Engineer: The target is an AsnC family transcriptional regulator from Priestia, with this sequence: MDLIDCSLLQFIQEDSRITVNELSKRLLLSQLSIRKRLQRLEENDVIQGFTVIISPDAIGKSVKAIIQIANLKIKTQQFEEIIKGEKDILECHRITGINSYFMKTAVSSIKQLEDFSNRLTHYGKVNTSLIITSPVSHRILLPKTEYLQPIKNE

The starting design is a 66-residue minibinder: RRPRVVPFQVEHDDELYLLVARLEDDGVKDYAAYRAGSERPVEVSPSLRARFNEVRRENGYPPLSR

Where does it sit on the target?

Analyst: Its three strands and nearby loops cover a largely helical surface, including target Leu3 to Phe11 and Lys25 to Arg37, and reach the target's C-terminal stretch, from around Pro143 to Glu154. All structures and outcomes here are computed predictions about the interface, not measurements. Each trial is compared with the template, meaning the best design so far.

Engineer: Binder Arg22, on the second strand, hydrogen-bonds to the backbone of target Pro143. How does binding shift, if at all, with R22V?

Analyst: It isn't predicted to shift, so the template stays. Valine only grazes target Leu3. The bond to Pro143 goes, as does one between binder Glu24 and target Thr145, which suggests that neither is essential.

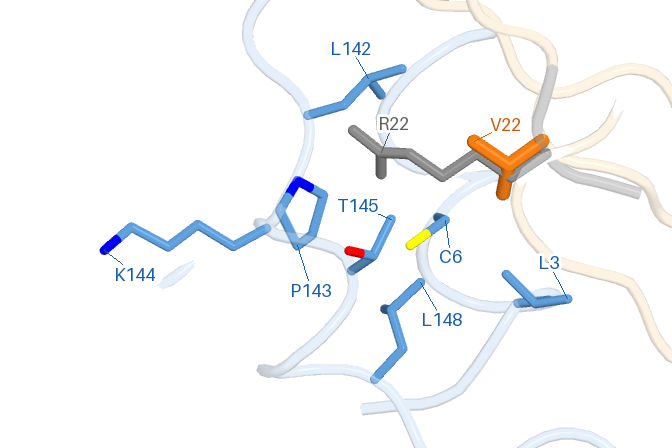
R22V beside target Leu3, Pro143 and Thr145, with the old side chain gray, the new one orange and target residues blue. Dashes in these pictures mark polar contacts in a single prediction; the description keeps to bonds found in a majority of the models.

Engineer: Binder Glu39, in a loop, lies against target Leu29, hydrogen-bonds to Ser33 and forms a salt bridge with Arg37. Does E39R raise, lower or preserve binding?

Analyst: It lowers predicted binding sharply, and the variant cannot be placed reliably on the target. The likely cause is charge reversal, which would turn an attraction to target Arg37 into repulsion.

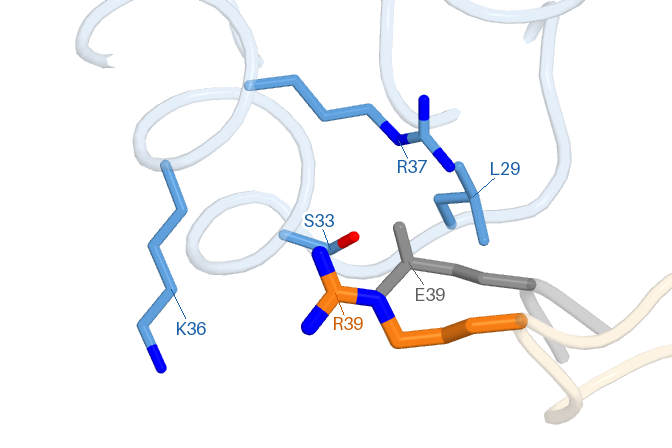
E39R laid onto the earlier design's pose, near target Leu29, Ser33, Lys36 and Arg37.

Engineer: Binder Asp30, on the third strand, lightly brushes target Leu3, Leu148, Gln149 and Ile151. Is D30L expected to increase affinity?

Analyst: No, a large decrease is expected, and no dependable bound arrangement emerges. Leucine seems a chemical match for these mostly nonpolar neighbours, but it may be too bulky for the space among them.

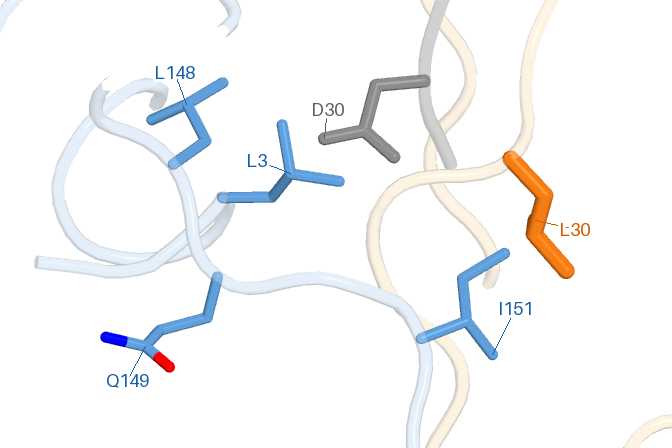
D30L with target Leu3, Leu148, Gln149 and Ile151.

Engineer: Back at binder Arg22, with its bond to the backbone of target Pro143, how does R22A fare against the template?

Analyst: About equally, by prediction. Alanine makes glancing contact with target Leu3 and Thr145, and binder Glu24 again loses its hydrogen bond. Since most of the side chain can go, arginine apparently adds little overall here.

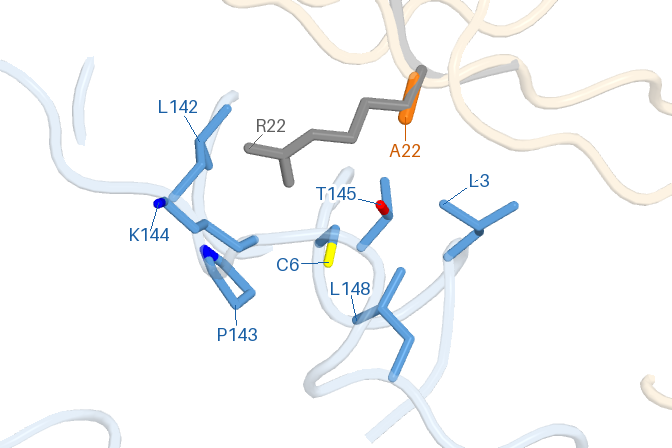
R22A with target Leu3, Pro143 and Thr145.

Engineer: Binder Ala36, in a loop, rests against target Leu28. Does A36V leave binding intact?

Analyst: No, it is predicted to impair binding. Valine still meets Leu28, but its branched side chain may crowd a close fit. The bond from binder Glu24 to target Thr145 also disappears, though that loss is tolerated in other trials.

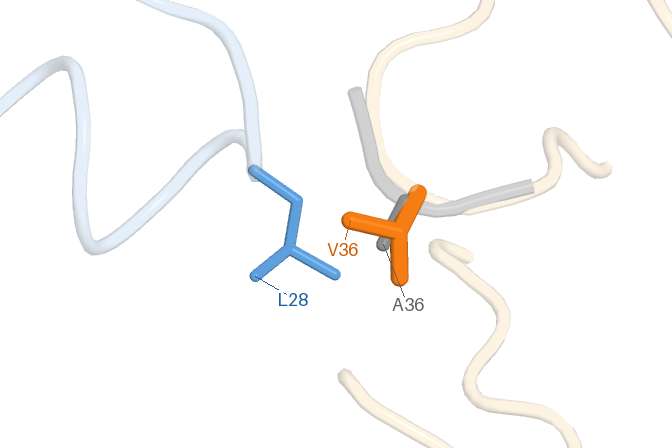
A36V beside target Leu28.

Engineer: How does binding shift when A36I replaces that same alanine against target Leu28?

Analyst: It shifts far downward in the prediction, leaving no trustworthy placement. The penalty grows from valine to the larger isoleucine, supporting the idea that this position has little spare room.

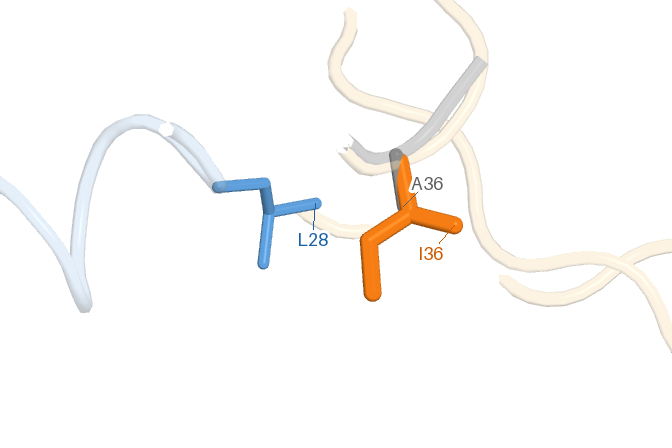
A36I beside target Leu28.

Engineer: Binder Leu18, on the second strand, packs against target Leu27. Does L18Y raise, lower or preserve binding?

Analyst: It greatly lowers predicted binding. The complex is too uncertain to assign new contacts. A long aromatic side chain with a polar tip probably fits poorly where one leucine nestles against another.

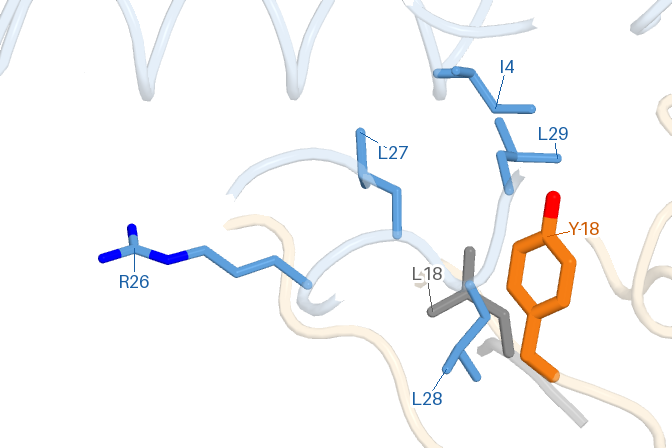
L18Y with target Ile4, Arg26, Leu27 and Leu28.

Engineer: Binder Val5, on the first strand, contacts target Cys6 and Ser7, and its backbone hydrogen-bonds to target Gln10. Is V5Y expected to increase affinity?

Analyst: No, little change is expected. Tyrosine keeps those contacts, reaches target Leu3 and Leu142, and adds hydrogen bonds to Ser7 and the Pro143 backbone. However, binder Glu24 and Glu43 lose contact with target Thr145 and Asn153, respectively, so gains and losses may cancel.

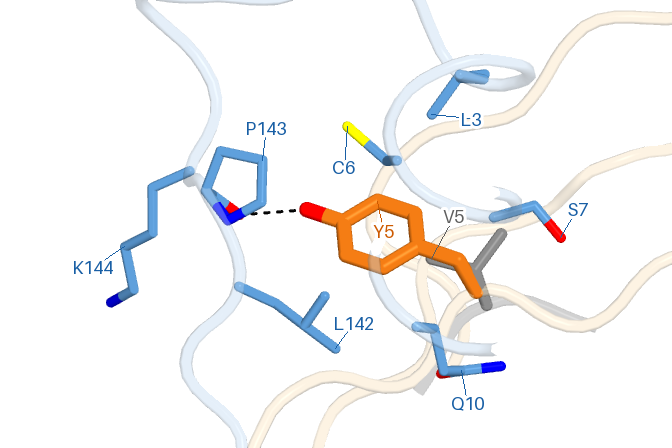
V5Y with target Leu3, Cys6, Ser7, Gln10, Leu142 and Pro143.

Engineer: Binder Tyr17, on the second strand, only skims target Leu28. How does Y17I fare?

Analyst: It is predicted to fare worse. Isoleucine has no consistent target contact. Binder Gln9 loses its bond to the backbone of target Lys25 and binder Glu43 leaves target Asn153, while binder Lys29 and Tyr34 gain contacts. The direct contacts don't explain the decline; tyrosine may help position the binder's strands.

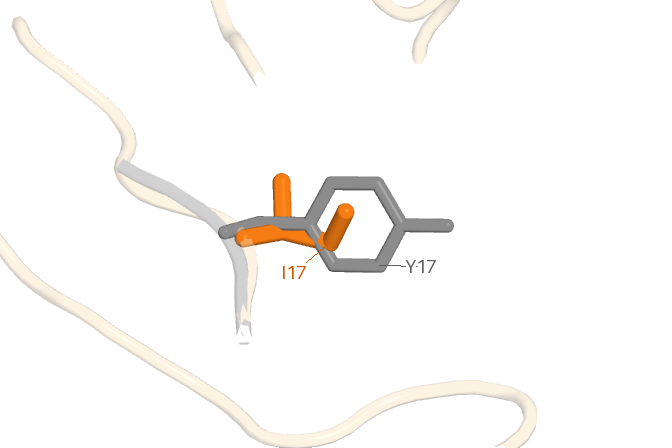
Y17I, with no target residue close enough to be drawn.

Engineer: Take binder Val5 again, against target Cys6 and Ser7 and bonded through its backbone to Gln10. Does V5F leave binding intact?

Analyst: Yes, predicted binding is essentially untouched. Phenylalanine lies against target Leu3, Cys6, Leu142 and Pro143 and keeps the Gln10 bond, while binder Glu24 and Glu43 lose the same contacts as with tyrosine. A ring seems to fit here without a net benefit, and the starting design remains the template.

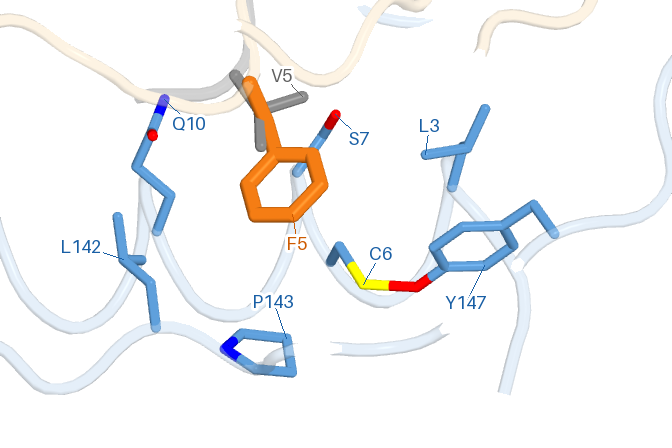
V5F with target Leu3, Cys6, Gln10, Leu142 and Pro143.

Engineer: Binder Asp30 has only faint contact with target Leu3, Leu148, Gln149 and Ile151. How does binding shift with D30A?

Analyst: It shifts upward in the prediction, and D30A joins the template. Alanine just brushes target Leu3, Thr145 and Ile151, and binder Glu43 leaves target Asn153, so added packing hardly explains the gain. Alanine plausibly removes a charge from nonpolar surroundings without bringing in leucine's bulk.

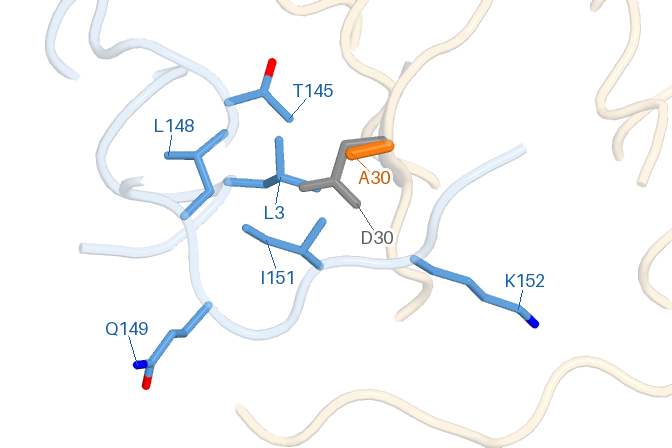
D30A with target Leu3, Thr145, Leu148 and Ile151.

Engineer: In this template, binder Lys29, on the third strand, grazes target Thr145 and Asn153. Does K29R raise, lower or preserve binding?

Analyst: It preserves predicted binding, and lysine stays. Arginine settles more closely against target Thr145, but exchanging one long, positive side chain for another apparently changes too little to matter.

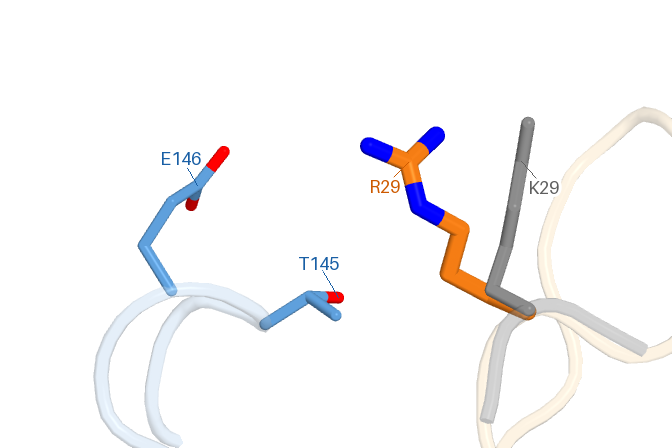
K29R near target Thr145 and Glu146.

Engineer: Binder Leu18 now touches both target Leu27 and Leu28. Is L18V expected to increase affinity?

Analyst: No, a decrease is expected. Valine keeps Leu28 but loses Leu27, probably because it is too short. Elsewhere, binder Lys29 and Tyr34 gain contacts, while binder Tyr31 and Glu39 lose their packing against target Lys152 and Leu29, respectively.

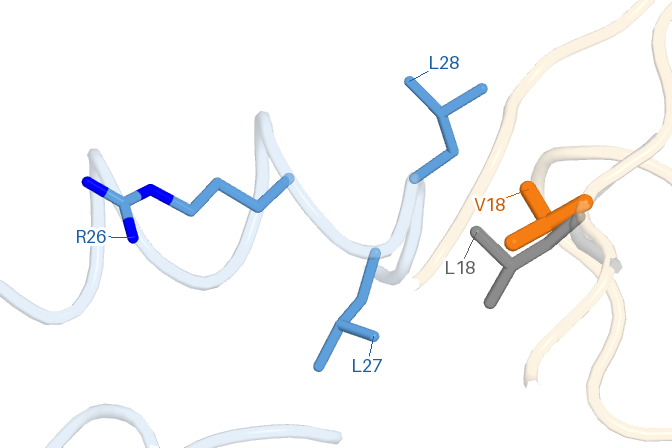
L18V with target Arg26, Leu27 and Leu28.

Engineer: Binder Gln9, on the first strand, hydrogen-bonds to the backbone of target Lys25 and Arg26 and leans on Leu28. How does Q9W fare?

Analyst: Far worse, by prediction. Tryptophan still touches Leu28, but the backbone bonds vanish, along with the bond from binder Glu24 to target Thr145. Glutamine's slim amide likely suits the exposed backbone at the end of this target helix in a way that a large, rigid ring cannot.

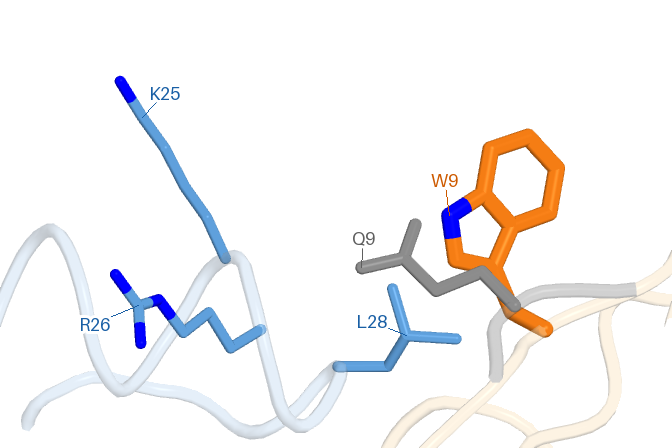
Q9W with target Lys25, Arg26 and Leu28.

Engineer: Binder Arg22 still hydrogen-bonds to the backbone of target Pro143. Does R22Y leave binding intact?

Analyst: Yes, and it improves predicted binding, so the template becomes D30A+R22Y. Tyrosine keeps a bond to that backbone while packing against target Leu3, Cys6, Thr145 and Leu148. Binder Lys29 and Ser65 gain hydrogen bonds to target Glu154, although binder Glu24 loses its bond to Thr145. The ring probably fills a largely nonpolar hollow that arginine, valine and alanine use poorly, though the valine and alanine variants also lack D30A.

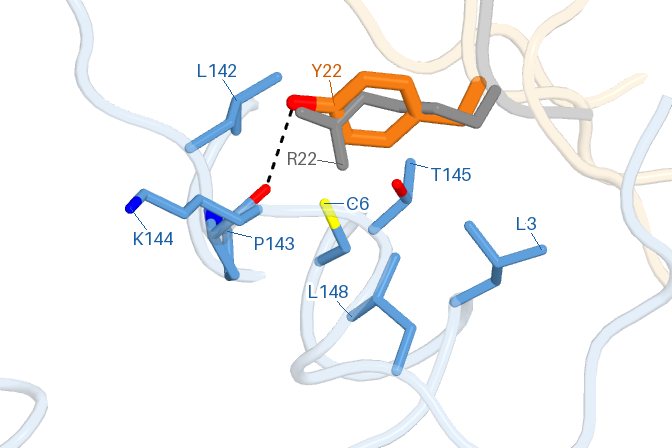
R22Y with target Leu3, Cys6, Pro143, Thr145 and Leu148.

Engineer: In the new template, binder Leu18 rests on target Leu27. How does binding shift with L18A?

Analyst: The predicted shift is downward. Alanine touches target Leu28 instead, and binder Pro7 also loses target Leu27. Binder Val28 and Lys29 lose contacts with target Glu154, while binder Tyr34 gains some with target Leu27 and Leu29. As with valine, the likely problem is a side chain too short to cover Leu27.

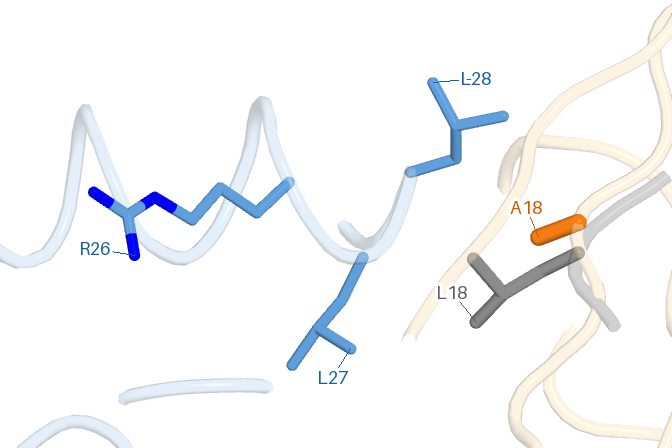
L18A with target Arg26, Leu27 and Leu28.

Engineer: Binder Lys29 now lies against target Thr145 and pairs backbone to backbone with target Glu154. In this setting, does K29R raise, lower or preserve binding?

Analyst: It preserves predicted binding, so the substitution is not carried forward. Arginine keeps those contacts and adds a salt bridge to target Glu146, while binder Arg2 moves away from the like-charged target Arg139. The bridge may add little because water competes well for surface charges.

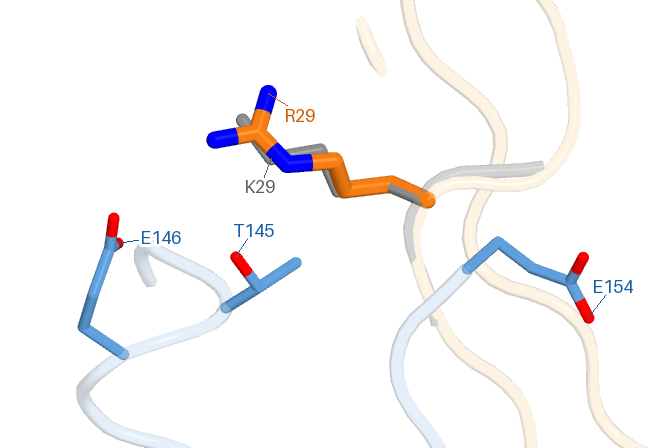
K29R with target Thr145, Glu146 and Glu154.

Engineer: Which design comes out best overall?

Analyst: D30A+R22Y, which has a confidently modelled interface and is predicted to bind far better than the starting design. Its sequence is: RRPRVVPFQVEHDDELYLLVAYLEDDGVKAYAAYRAGSERPVEVSPSLRARFNEVRRENGYPPLSR

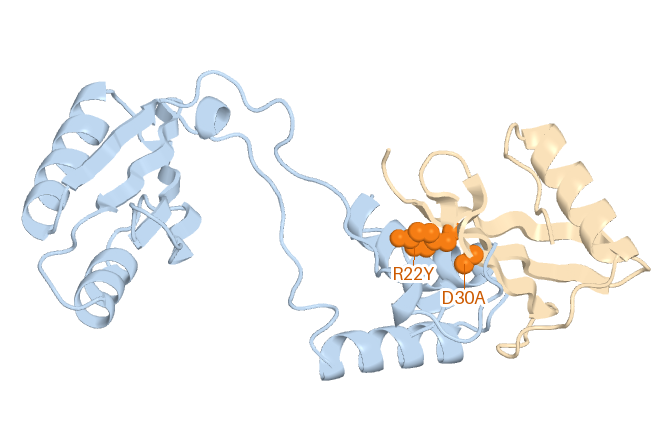
The whole final complex, with the target pale blue, the binder pale orange and the side chains changed by D30A+R22Y as orange spheres.

Engineer: What does this target want from a binder?

Analyst: Where target Leu3 meets the C-terminal stretch, the predictions favor tyrosine at binder position 22, combining ring packing with a hydrogen bond to the backbone of target Pro143. Nearby, they favor a small, uncharged alanine at binder position 30.

Around target Leu27 and Leu28, they favor a close match in size: leucine at binder position 18, alanine at 36, and glutamine at 9 to bond with the backbone of target Lys25 and Arg26. They also favor keeping binder Glu39 opposite target Arg37, and binder Tyr17 despite its scant contact. Binder position 5 accepts aromatic rings and position 29 accepts arginine, but their extra contacts bring no predicted gain.

The binder changes to avoid, on these predictions, are larger branched side chains at 30 or 36, a shorter side chain or tyrosine at 18, tryptophan at 9, isoleucine at 17 and a positive charge at 39.